# A nanobody against a Coprothermobacter DNA-binding protein

The starting design is a nanobody that lays its CDR3 loop across the helices of a DNA-binding protein from Coprothermobacter, while CDR2 and the framework meet the target's N-terminal end. The structures and outcomes described here all come from computation, and none has been checked at the bench.

Target: MVDKEKVDRYVRLLDLYGKLLGKTEYEVAQAYLYYGLSVIEIASQRGTSRQAVAKQLDSAVRKLEQIEENVGFLRFVDCIVDELPEPEKQRVMRILEEN

Starting binder: QVQLVESGGGLVQTGGSLRLSCAASGRIDDDYAMGWFRQAPGKEREFVSSIYWSDGKAFYANSVKGRFTISRDNAKNTVYLQMNSLKAEDTAVYYCAASKSDFGFQYEEEFYGYWGQGTQVTVSS

Folding the sequences together gives this model.
């Protein structure tokens, strides 16, 4: 049903770059990606249209991907972690989750 | 700038098969997602299946997984939905839709900017 690989990627990008988004984009992205609310539910909670929510989420994802394209931090981490022994991988992952 | 025309709907018995087609006019870029939605009488429109135009990666609602297959033919600008093992609950108007985004939100109809007129599929017992 959902493209889990893309959604999982967007969660990671939001972890890294979410504070670089506009306030509304960030709040909508959090509601959808972190809290699992549907577009309809977010629209209801925010008192806006479903179309507006969809546009905000689209904008958030486009910005997150653009930032990653320019900065490449997620790709860098993934390349390094793939070459580490399992204990070191777990240690690095914990650091990234803490920011 | 993209117009979608569905065909292939009709009346079929339970357990039967039907193939829907959706011909697109206009340019479909590689970052498009194409999809099928359906609406039964008195119910909200629901996601059925989608496909990324570029690589053909496909997604299905749980209720149709294993019975329906979405495919596309880039040369003909056409998307297909092969529906097998049809059940009475599959009775609905089926809509083809297109989104300029392949961001993985393809089950949310609000991300689709282009819609066909719909084609009726009726499954009788």
């Amino acid at each position: 049903m959902v493209d889990k690989e893309k959604v999982d990627r967007y969660v990671r990008l939001l972890d890294l770059y979410g504070k670089l988004l506009g306030k509304t984009e960030y709040e909508v992205a959090q509601a959808y990606l972190y809290y699992g609310l549907s577009v309809i539910e977010i629209a209801s909670q925010r008192g806006t249209s479903r179309q507006a929510v969809a546009k905000q989420l689209d904008s958030a994802v486009r910005k997150l991907e653009q930032i990653e394209e320019n900065v490449g931090f997620l790709r860098f981490v993934d390349c390094i972690v793939d070459e580490l022994p399992e204990p070191e991988k777990q240690r690095v992952m914990r650091i990234l989750e803490e920011n | 700038q993209v117009q979608l025309v569905e065909s292939g709907g009709g009346l079929v018995q339970t357990g039967g098969s039907l193939r829907l087609s959706c011909a697109a006019s206009g340019r479909i870029d590689d970052d498009y997602a194409m999809g099928w939605f359906r609406q039964a009488p008195g119910k909200e429109r629901e996601f059925v299946s989608s496909i990324y135009w570029s690589d053909g990666k496909a997604f299905y609602a749980n209720s149709v997984k294993g019975r329906f297959t979405i495919s596309r033919d880039n040369a003909k600008n056409t998307v297909y939905l092969q529906m097998n093992s049809l059940k009475a609950e599959d009775t609905a108007v089926y809509y083809c839709a297109a989104s300029k985004s392949d961001f993985g939100f393809q089950y949310e109809e609000e991300f689709y900017g282009y819609w066909g007129q719909g084609t009726q599929v009726t499954v009788s017992s």

Numbering runs sequentially along each chain, without an antibody scheme. Every replacement is made in the binder, and each design is built on and compared with the running best, initially the starting design.

## CDR3 and the target's Tyr32

Q: What does Tyr107Ser do? The binder's Tyr107 packs against target Val2 and hydrogen bonds to target Tyr32.

A: It is predicted to destabilize the complex greatly, and no reliable pose emerges. In this version of the loop, serine is probably too short to preserve those contacts.

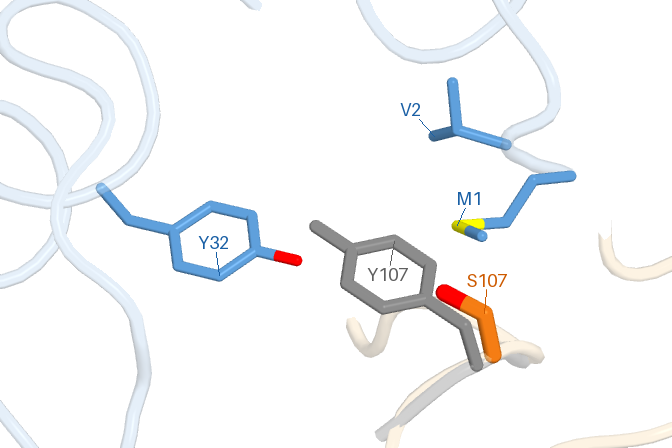
Tyr107Ser overlaid on the earlier pose near target Met1, Val2 and Tyr32, with the old side chain gray, the new one orange and target residues blue. Throughout, dashed lines are the polar contacts of just the one model drawn; the description keeps to bonds found in a majority of the models.

Q: What about Tyr107Phe + Phe111Thr? Tyr107 touches target Val2 and Tyr32, and Phe111 rests on target Ala54 and Leu57.

A: Predicted affinity is far lower, and the binder's placement is uncertain. Losing either the hydroxyl at 107 or the ring at 111 could be responsible.

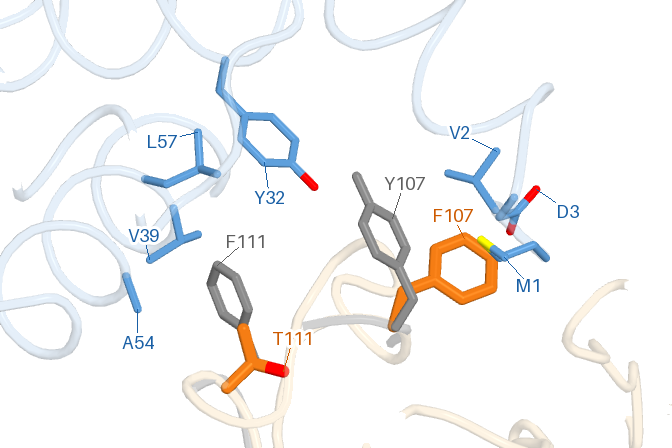
Tyr107Phe + Phe111Thr overlaid on the earlier pose, near target Val2, Tyr32, Ala54 and Leu57.

Q: How does Gly104Trp + Phe105Trp + Gln106Tyr + Tyr107Phe fare? Gly104 and Gln106 graze the target's N-terminal stretch, Phe105 sits among target Tyr10, Tyr32, Leu57 and Val61, and Tyr107 bonds to Tyr32.

A: The complex is predicted to be much less stable, with no dependable pose. So much added bulk may crowd the loop, though no single replacement can be blamed.

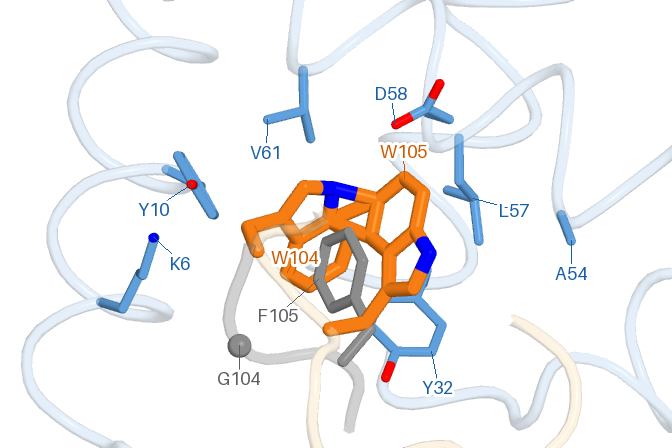
Gly104Trp and Phe105Trp with target Lys6, Tyr10, Tyr32, Leu57 and Val61.

Q: What follows from Asp102Leu + Phe105Leu? Asp102 holds target Lys6 through a salt bridge and a backbone hydrogen bond, and Phe105 fills the hydrophobic pocket beside target Tyr10 and Tyr32.

A: Predicted affinity falls steeply, and the binder finds no convincing position. Leucine may fill the pocket less well at 105, or be too nonpolar beside the lysine at 102.

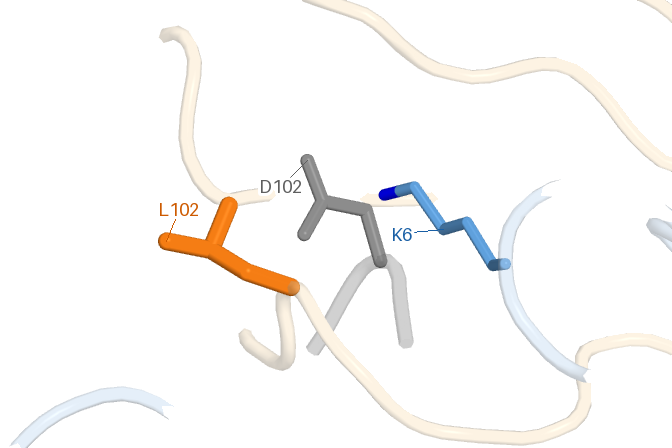
Asp102Leu overlaid on the earlier pose beside target Lys6.

## CDR2 and the target's Asp3 and Lys6

Q: What happens with Tyr52Gly? In CDR2, Tyr52 hydrogen bonds to target Asp3 and packs against Asp3 and Lys6.

A: This is predicted to destabilize the complex. Gly52 makes no lasting contact, and the binder's Phe103 and Phe105 lose their packing on target Asp58 and Tyr10, respectively. The tyrosine seems both to grip the target and to help seat CDR3.

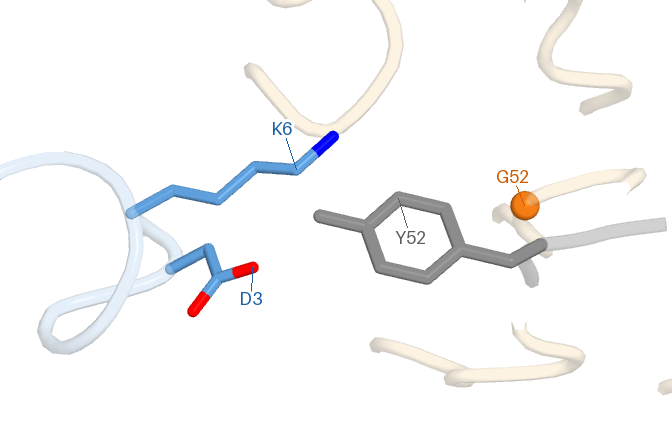
Tyr52Gly with target Asp3 and Lys6.

Q: And Tyr52Asn + Ser101Gly + Asp102Glu + Phe103Met? Tyr52 and Asp102 hold target Asp3 and Lys6, Ser101 skims target Asp58 and Arg62, and Phe103 lies against target Tyr10, Asp58, Val61 and Arg62.

A: Predicted affinity is much lower, with no trustworthy pose. Removing Tyr52 was costly alone and may contribute again.

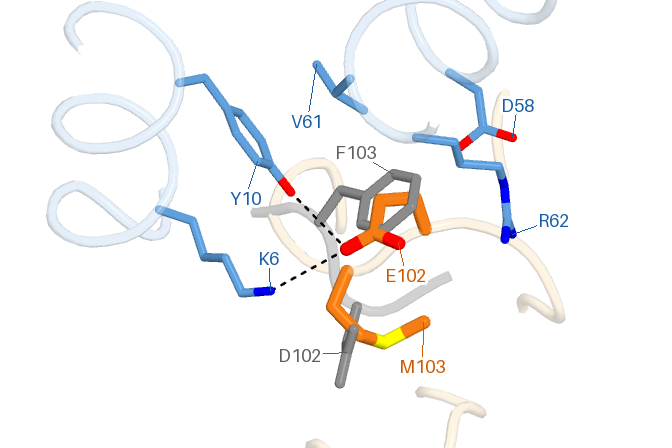
Asp102Glu and Phe103Met with target Lys6, Tyr10, Asp58, Val61 and Arg62.

## The helix from the target's Arg50 to Arg62

Q: What does Phe105Ile + Glu110Val do? Phe105 occupies the hydrophobic pocket, while Glu110 packs on target Val39 and forms a salt bridge with target Arg50.

A: The pair is predicted to destabilize the complex. Ile105 keeps only target Tyr32, and Val110 touches target Arg50, Gln51 and Ala54 without a charge pair. The binder's Phe103 shifts toward target Tyr32 and Leu57, and the backbone bonds to target Lys6 and Tyr10 disappear. Poorer pocket filling and the missing salt bridge could both matter.

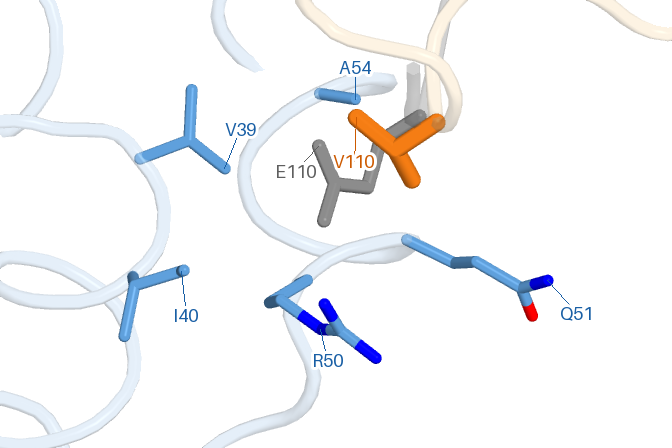
Glu110Val with target Val39, Arg50, Gln51 and Ala54.

Q: How does Asp102Asn + Phe103Asn fare? Asp102 pairs with target Lys6, and Phe103 bonds through its backbone to target Tyr10 while packing on Tyr10, Asp58, Val61 and Arg62.

A: Predicted affinity is higher, and both replacements enter the running best. The salt bridge goes, but both backbone bonds survive. Asn103 and the binder's Ser101 now hydrogen bond to target Asp58, Phe105 reaches target Leu33, and Glu108 bonds to target Tyr32. A small amide may suit the charged surface around Asp58 better than a ring, although the two replacements cannot be credited separately.

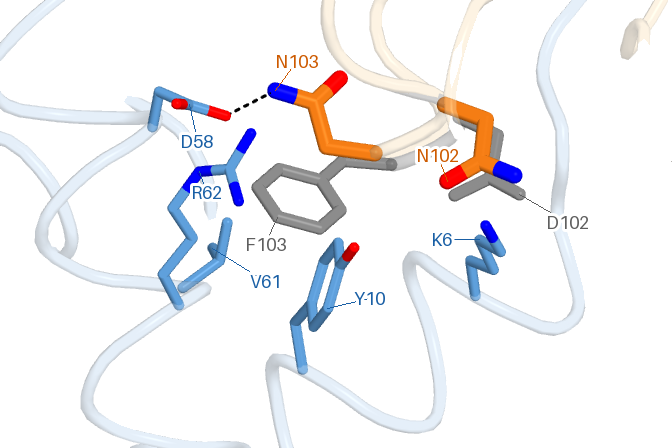
Asp102Asn + Phe103Asn with target Lys6, Tyr10, Asp58, Val61 and Arg62.

Q: What about Tyr52Gln + Asn102Phe + Phe105Asn + Phe111Met? Tyr52 bonds to target Asp3 and Asn102 to target Lys6, Phe105 fills the pocket, and Phe111 covers target Ala54, Leu57 and Asp58.

A: A large destabilization is predicted, and the pose is unresolved. Three aromatic contacts go at once, and a polar amide at 105 is probably a poor match for the pocket.

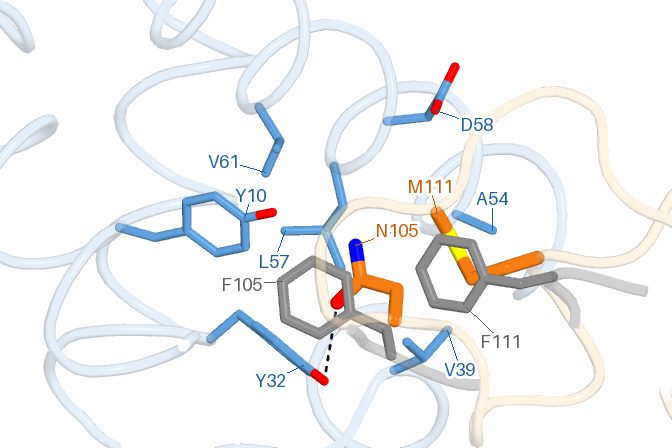
Phe105Asn and Phe111Met with target Tyr10, Tyr32, Ala54, Leu57 and Val61.

## Around the target's N-terminus

Q: What does Tyr107His change? Tyr107 now packs on target Met1 and Val2 and bonds to target Tyr32.

A: It is predicted to stabilize the complex and joins the running best. His107 keeps the Val2 packing and the Tyr32 bond but leaves Met1. The smaller polar ring may fit more easily, though the contacts alone do not explain the gain.

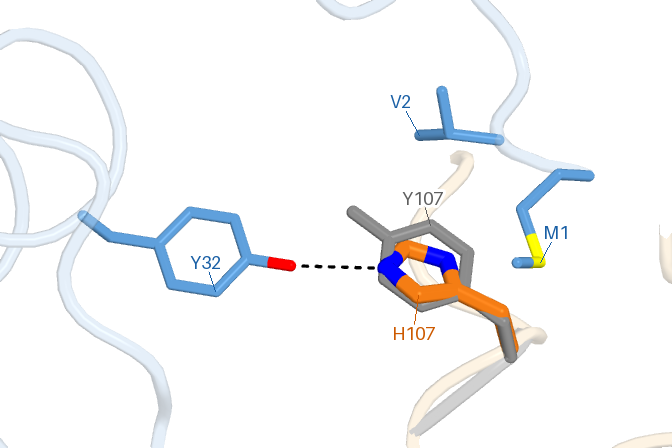
Tyr107His with target Met1, Val2 and Tyr32.

Q: What comes of Gly104His? Gly104 only brushes target Val2, Asp3 and Lys6.

A: Predicted affinity is far lower. His104 merely grazes Lys6, while the binder loses Tyr52's packing on Lys6, Ser101's bond to target Asp58 and Asn103's backbone bond to target Tyr10. Glycine probably allows a close approach or a backbone turn that histidine cannot.

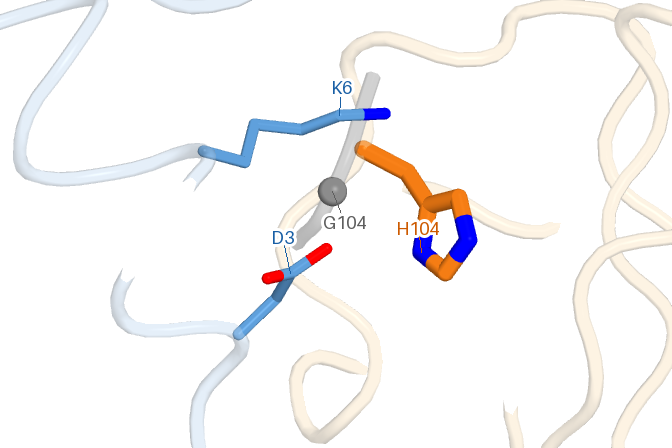
Gly104His with target Asp3 and Lys6.

## The rim of the interface

Q: How does Tyr52Arg + Lys100Gln + Asn103Arg + Glu108Gly fare? Tyr52 touches target Asp3 and Lys6, Lys100 has no stable contact, Asn103 bonds to target Tyr10 and Asp58, and Glu108 meets target Tyr32 and Val39.

A: The set is predicted to destabilize the complex severely, leaving no reliable pose. Arginines could in principle pair with the target's aspartates, but losing several fitted hydrogen bonds may outweigh that attraction.

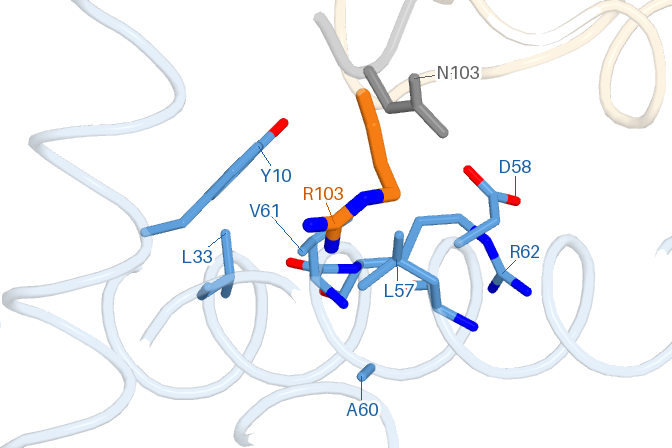
Asn103Arg overlaid on the earlier pose, near target Tyr10, Asp58, Val61 and Arg62.

Q: And Tyr52Phe + Phe59Tyr + Glu108Tyr + Phe111Leu? Tyr52 bonds to target Asp3, Phe59 packs on target Val2 and Asp3, Glu108 meets target Tyr32 and Val39, and Phe111 covers target Ala54, Leu57 and Asp58.

A: Predicted affinity drops sharply. Phe52 hardly reaches target Lys6, and Tyr59 takes over bonding to Asp3. Tyr108 keeps the glutamate's partners, while Leu111 trades Leu57 for target Lys55. The binder also loses Lys57's salt bridge to target Glu5 and Tyr60's backbone bond to target Met1, suggesting that these conservative-looking changes together displace CDR2.

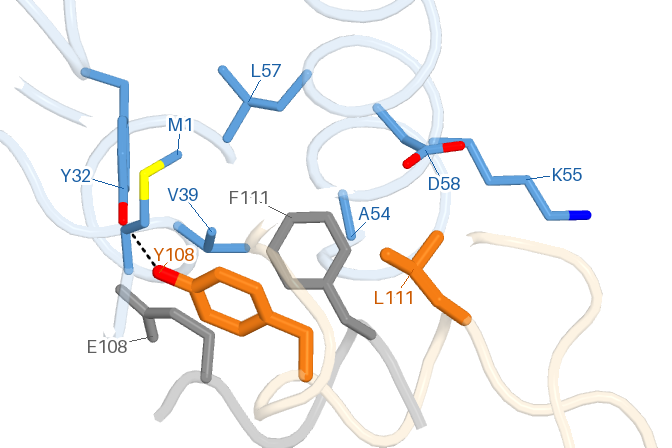
Glu108Tyr and Phe111Leu with target Tyr32, Val39, Ala54, Lys55, Leu57 and Asp58.

Q: What does Glu110Phe + Phe111Tyr do? Glu110 packs on target Val39 and pairs with target Arg50, and Phe111 rests on target Ala54, Leu57 and Asp58.

A: Predicted affinity is lower. Phe110 retains the packing without the salt bridge, and Tyr111 bonds to the backbone of Ala54 but leaves Leu57. New bonds from the binder's Gly104 and Gln106 to the target's N-terminal backbone apparently do not make up for these losses.

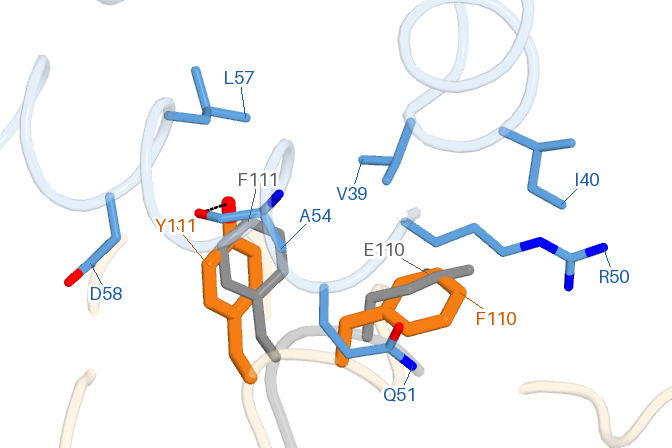
Glu110Phe + Phe111Tyr with target Val39, Arg50, Ala54, Leu57 and Asp58.

## CDR3 between the target's Met1 and Asp58

Q: What follows from Ala33Thr + Ser101Thr + His107Ser + Gly113Ser? The binder's Ala33, in CDR1, and Gly113 make no lasting contact. Ser101 bonds to target Asp58, and His107 touches target Val2 and Tyr32.

A: Together they are predicted to stabilize the complex, and all four pass into the running best. Thr33 and Ser113 stay off the target, and Thr101 only skims target Asp58 and Arg62. Ser107 and Gln106 form backbone-to-backbone bonds with target Met1, as Gly104 does with target Asp3, while the binder's Tyr60 releases Met1.

This backbone pairing plausibly explains the gain, though no replacement is isolated. Serine at 107 was strongly disfavored in the starting design, so its effect evidently depends on the other residues present.

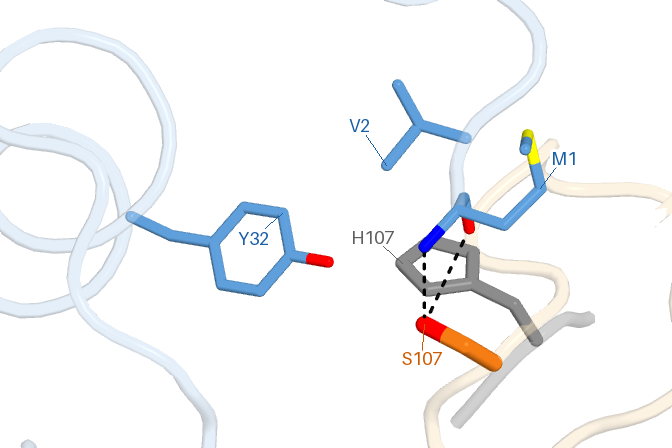
His107Ser with target Met1, Val2 and Tyr32.

## The hydrophobic pocket and its neighbors

Q: What does Phe105Ser do? Phe105 now packs on target Val7, Tyr10, Tyr32, Leu33, Leu57 and Val61.

A: The complex is predicted to be far less stable. The binder adopts a different pose, with Ser105 bonding to target Glu41. Since nothing else is replaced, the phenyl ring appears to anchor the original arrangement.

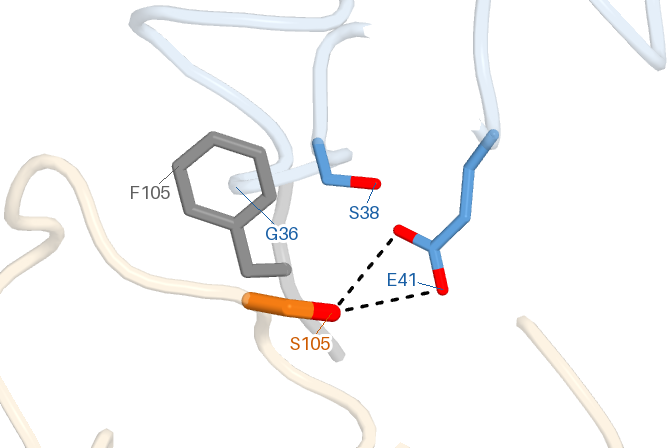
Phe105Ser, with the old binder overlaid on the new pose, near target Gly36, Ser38 and Glu41.

Q: How does Tyr52Asp + Phe59Thr + Asn103His + Glu108Ile fare? Tyr52 and Phe59 contact target Asp3, Asn103 bonds to target Tyr10 and Asp58, and Glu108 bonds to target Tyr32 and the backbone of target Val39.

A: Predicted affinity is much lower, and no pose is credible. Asp52 might repel Asp3, and isoleucine cannot supply Glu108's side-chain hydrogen bonds, but their separate effects are unknown.

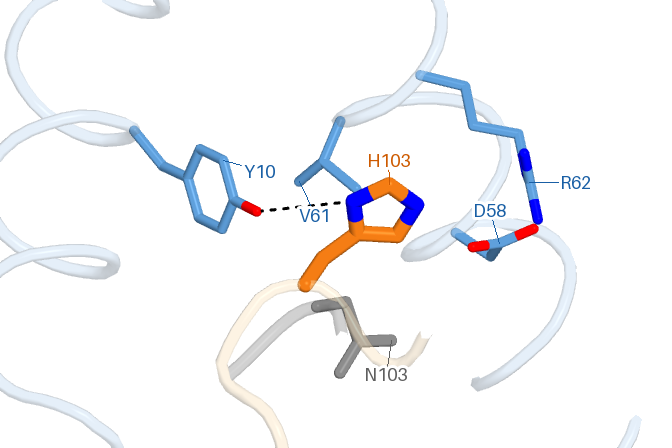
Asn103His with target Tyr10, Asp58, Val61 and Arg62.

Q: What about Lys57Leu + Phe105Met? The binder's Lys57 forms salt bridges with target Asp3 and Glu5, and Phe105 fills the pocket.

A: This is predicted to destabilize the complex greatly. The binder's new Leu57 makes no steady contact. Met105 keeps target Tyr32, Leu57 and Val61 but loses Val7, Tyr10 and Leu33, and the binder's Gln106 loses its backbone bond to target Met1. Lost charge pairing and a partly emptied pocket probably both contribute.

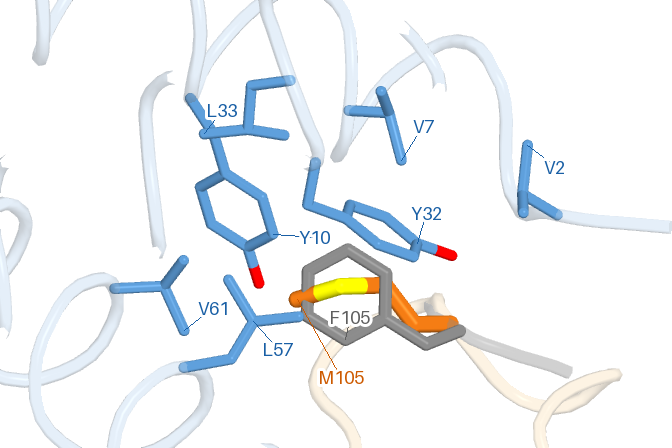
Phe105Met with target Val7, Tyr10, Tyr32, Leu33, Leu57 and Val61.

## The whole interface

The best design overall carries Ala33Thr + Ser101Thr + Asp102Asn + Phe103Asn + Tyr107Ser + Gly113Ser. Its modelled interface is confident, and its predicted affinity is far higher than the starting design's.

Final binder: QVQLVESGGGLVQTGGSLRLSCAASGRIDDDYTMGWFRQAPGKEREFVSSIYWSDGKAFYANSVKGRFTISRDNAKNTVYLQMNSLKAEDTAVYYCAASKTNNGFQSEEEFYSYWGQGTQVTVSS

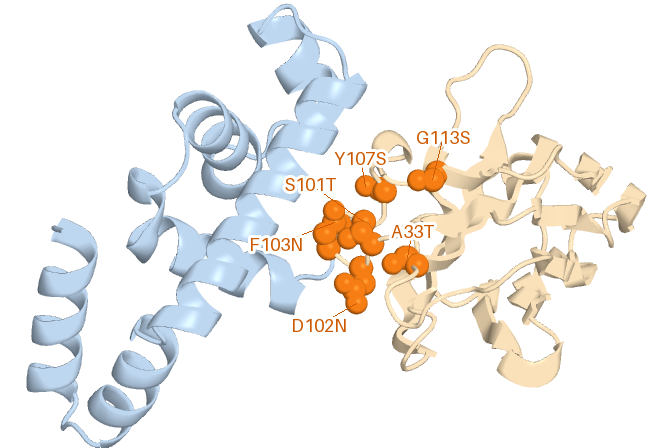
The final complex, with the target pale blue, the binder pale orange and side chains that differ from the start as orange spheres.

The predictions favor a binder with phenylalanine at 105, filling the pocket formed by target Val7, Tyr10, Tyr32, Leu33, Leu57 and Val61. Beside it they favor glycine at 104 and asparagines at 102 and 103, which bond to target Lys6, Tyr10 and Asp58. Position 107 suits a polar residue matched to its surroundings: histidine to reach target Tyr32 or, with the accompanying replacements, serine to pair with target Met1.

Around this core, the favored binder keeps Tyr52 and Phe59 on target Asp3, Lys57 against target Asp3 and Glu5, Glu108 at target Tyr32, Glu110 opposite target Arg50, and Phe111 on target Ala54 and Leu57. Apart from Tyr52, these were changed only in combinations, so their individual importance is less certain. The predictions argue against bulk at 104, giving up the phenyl ring at 105, stripping the side chain from 52, and trading the rim's charged residues for nonpolar ones.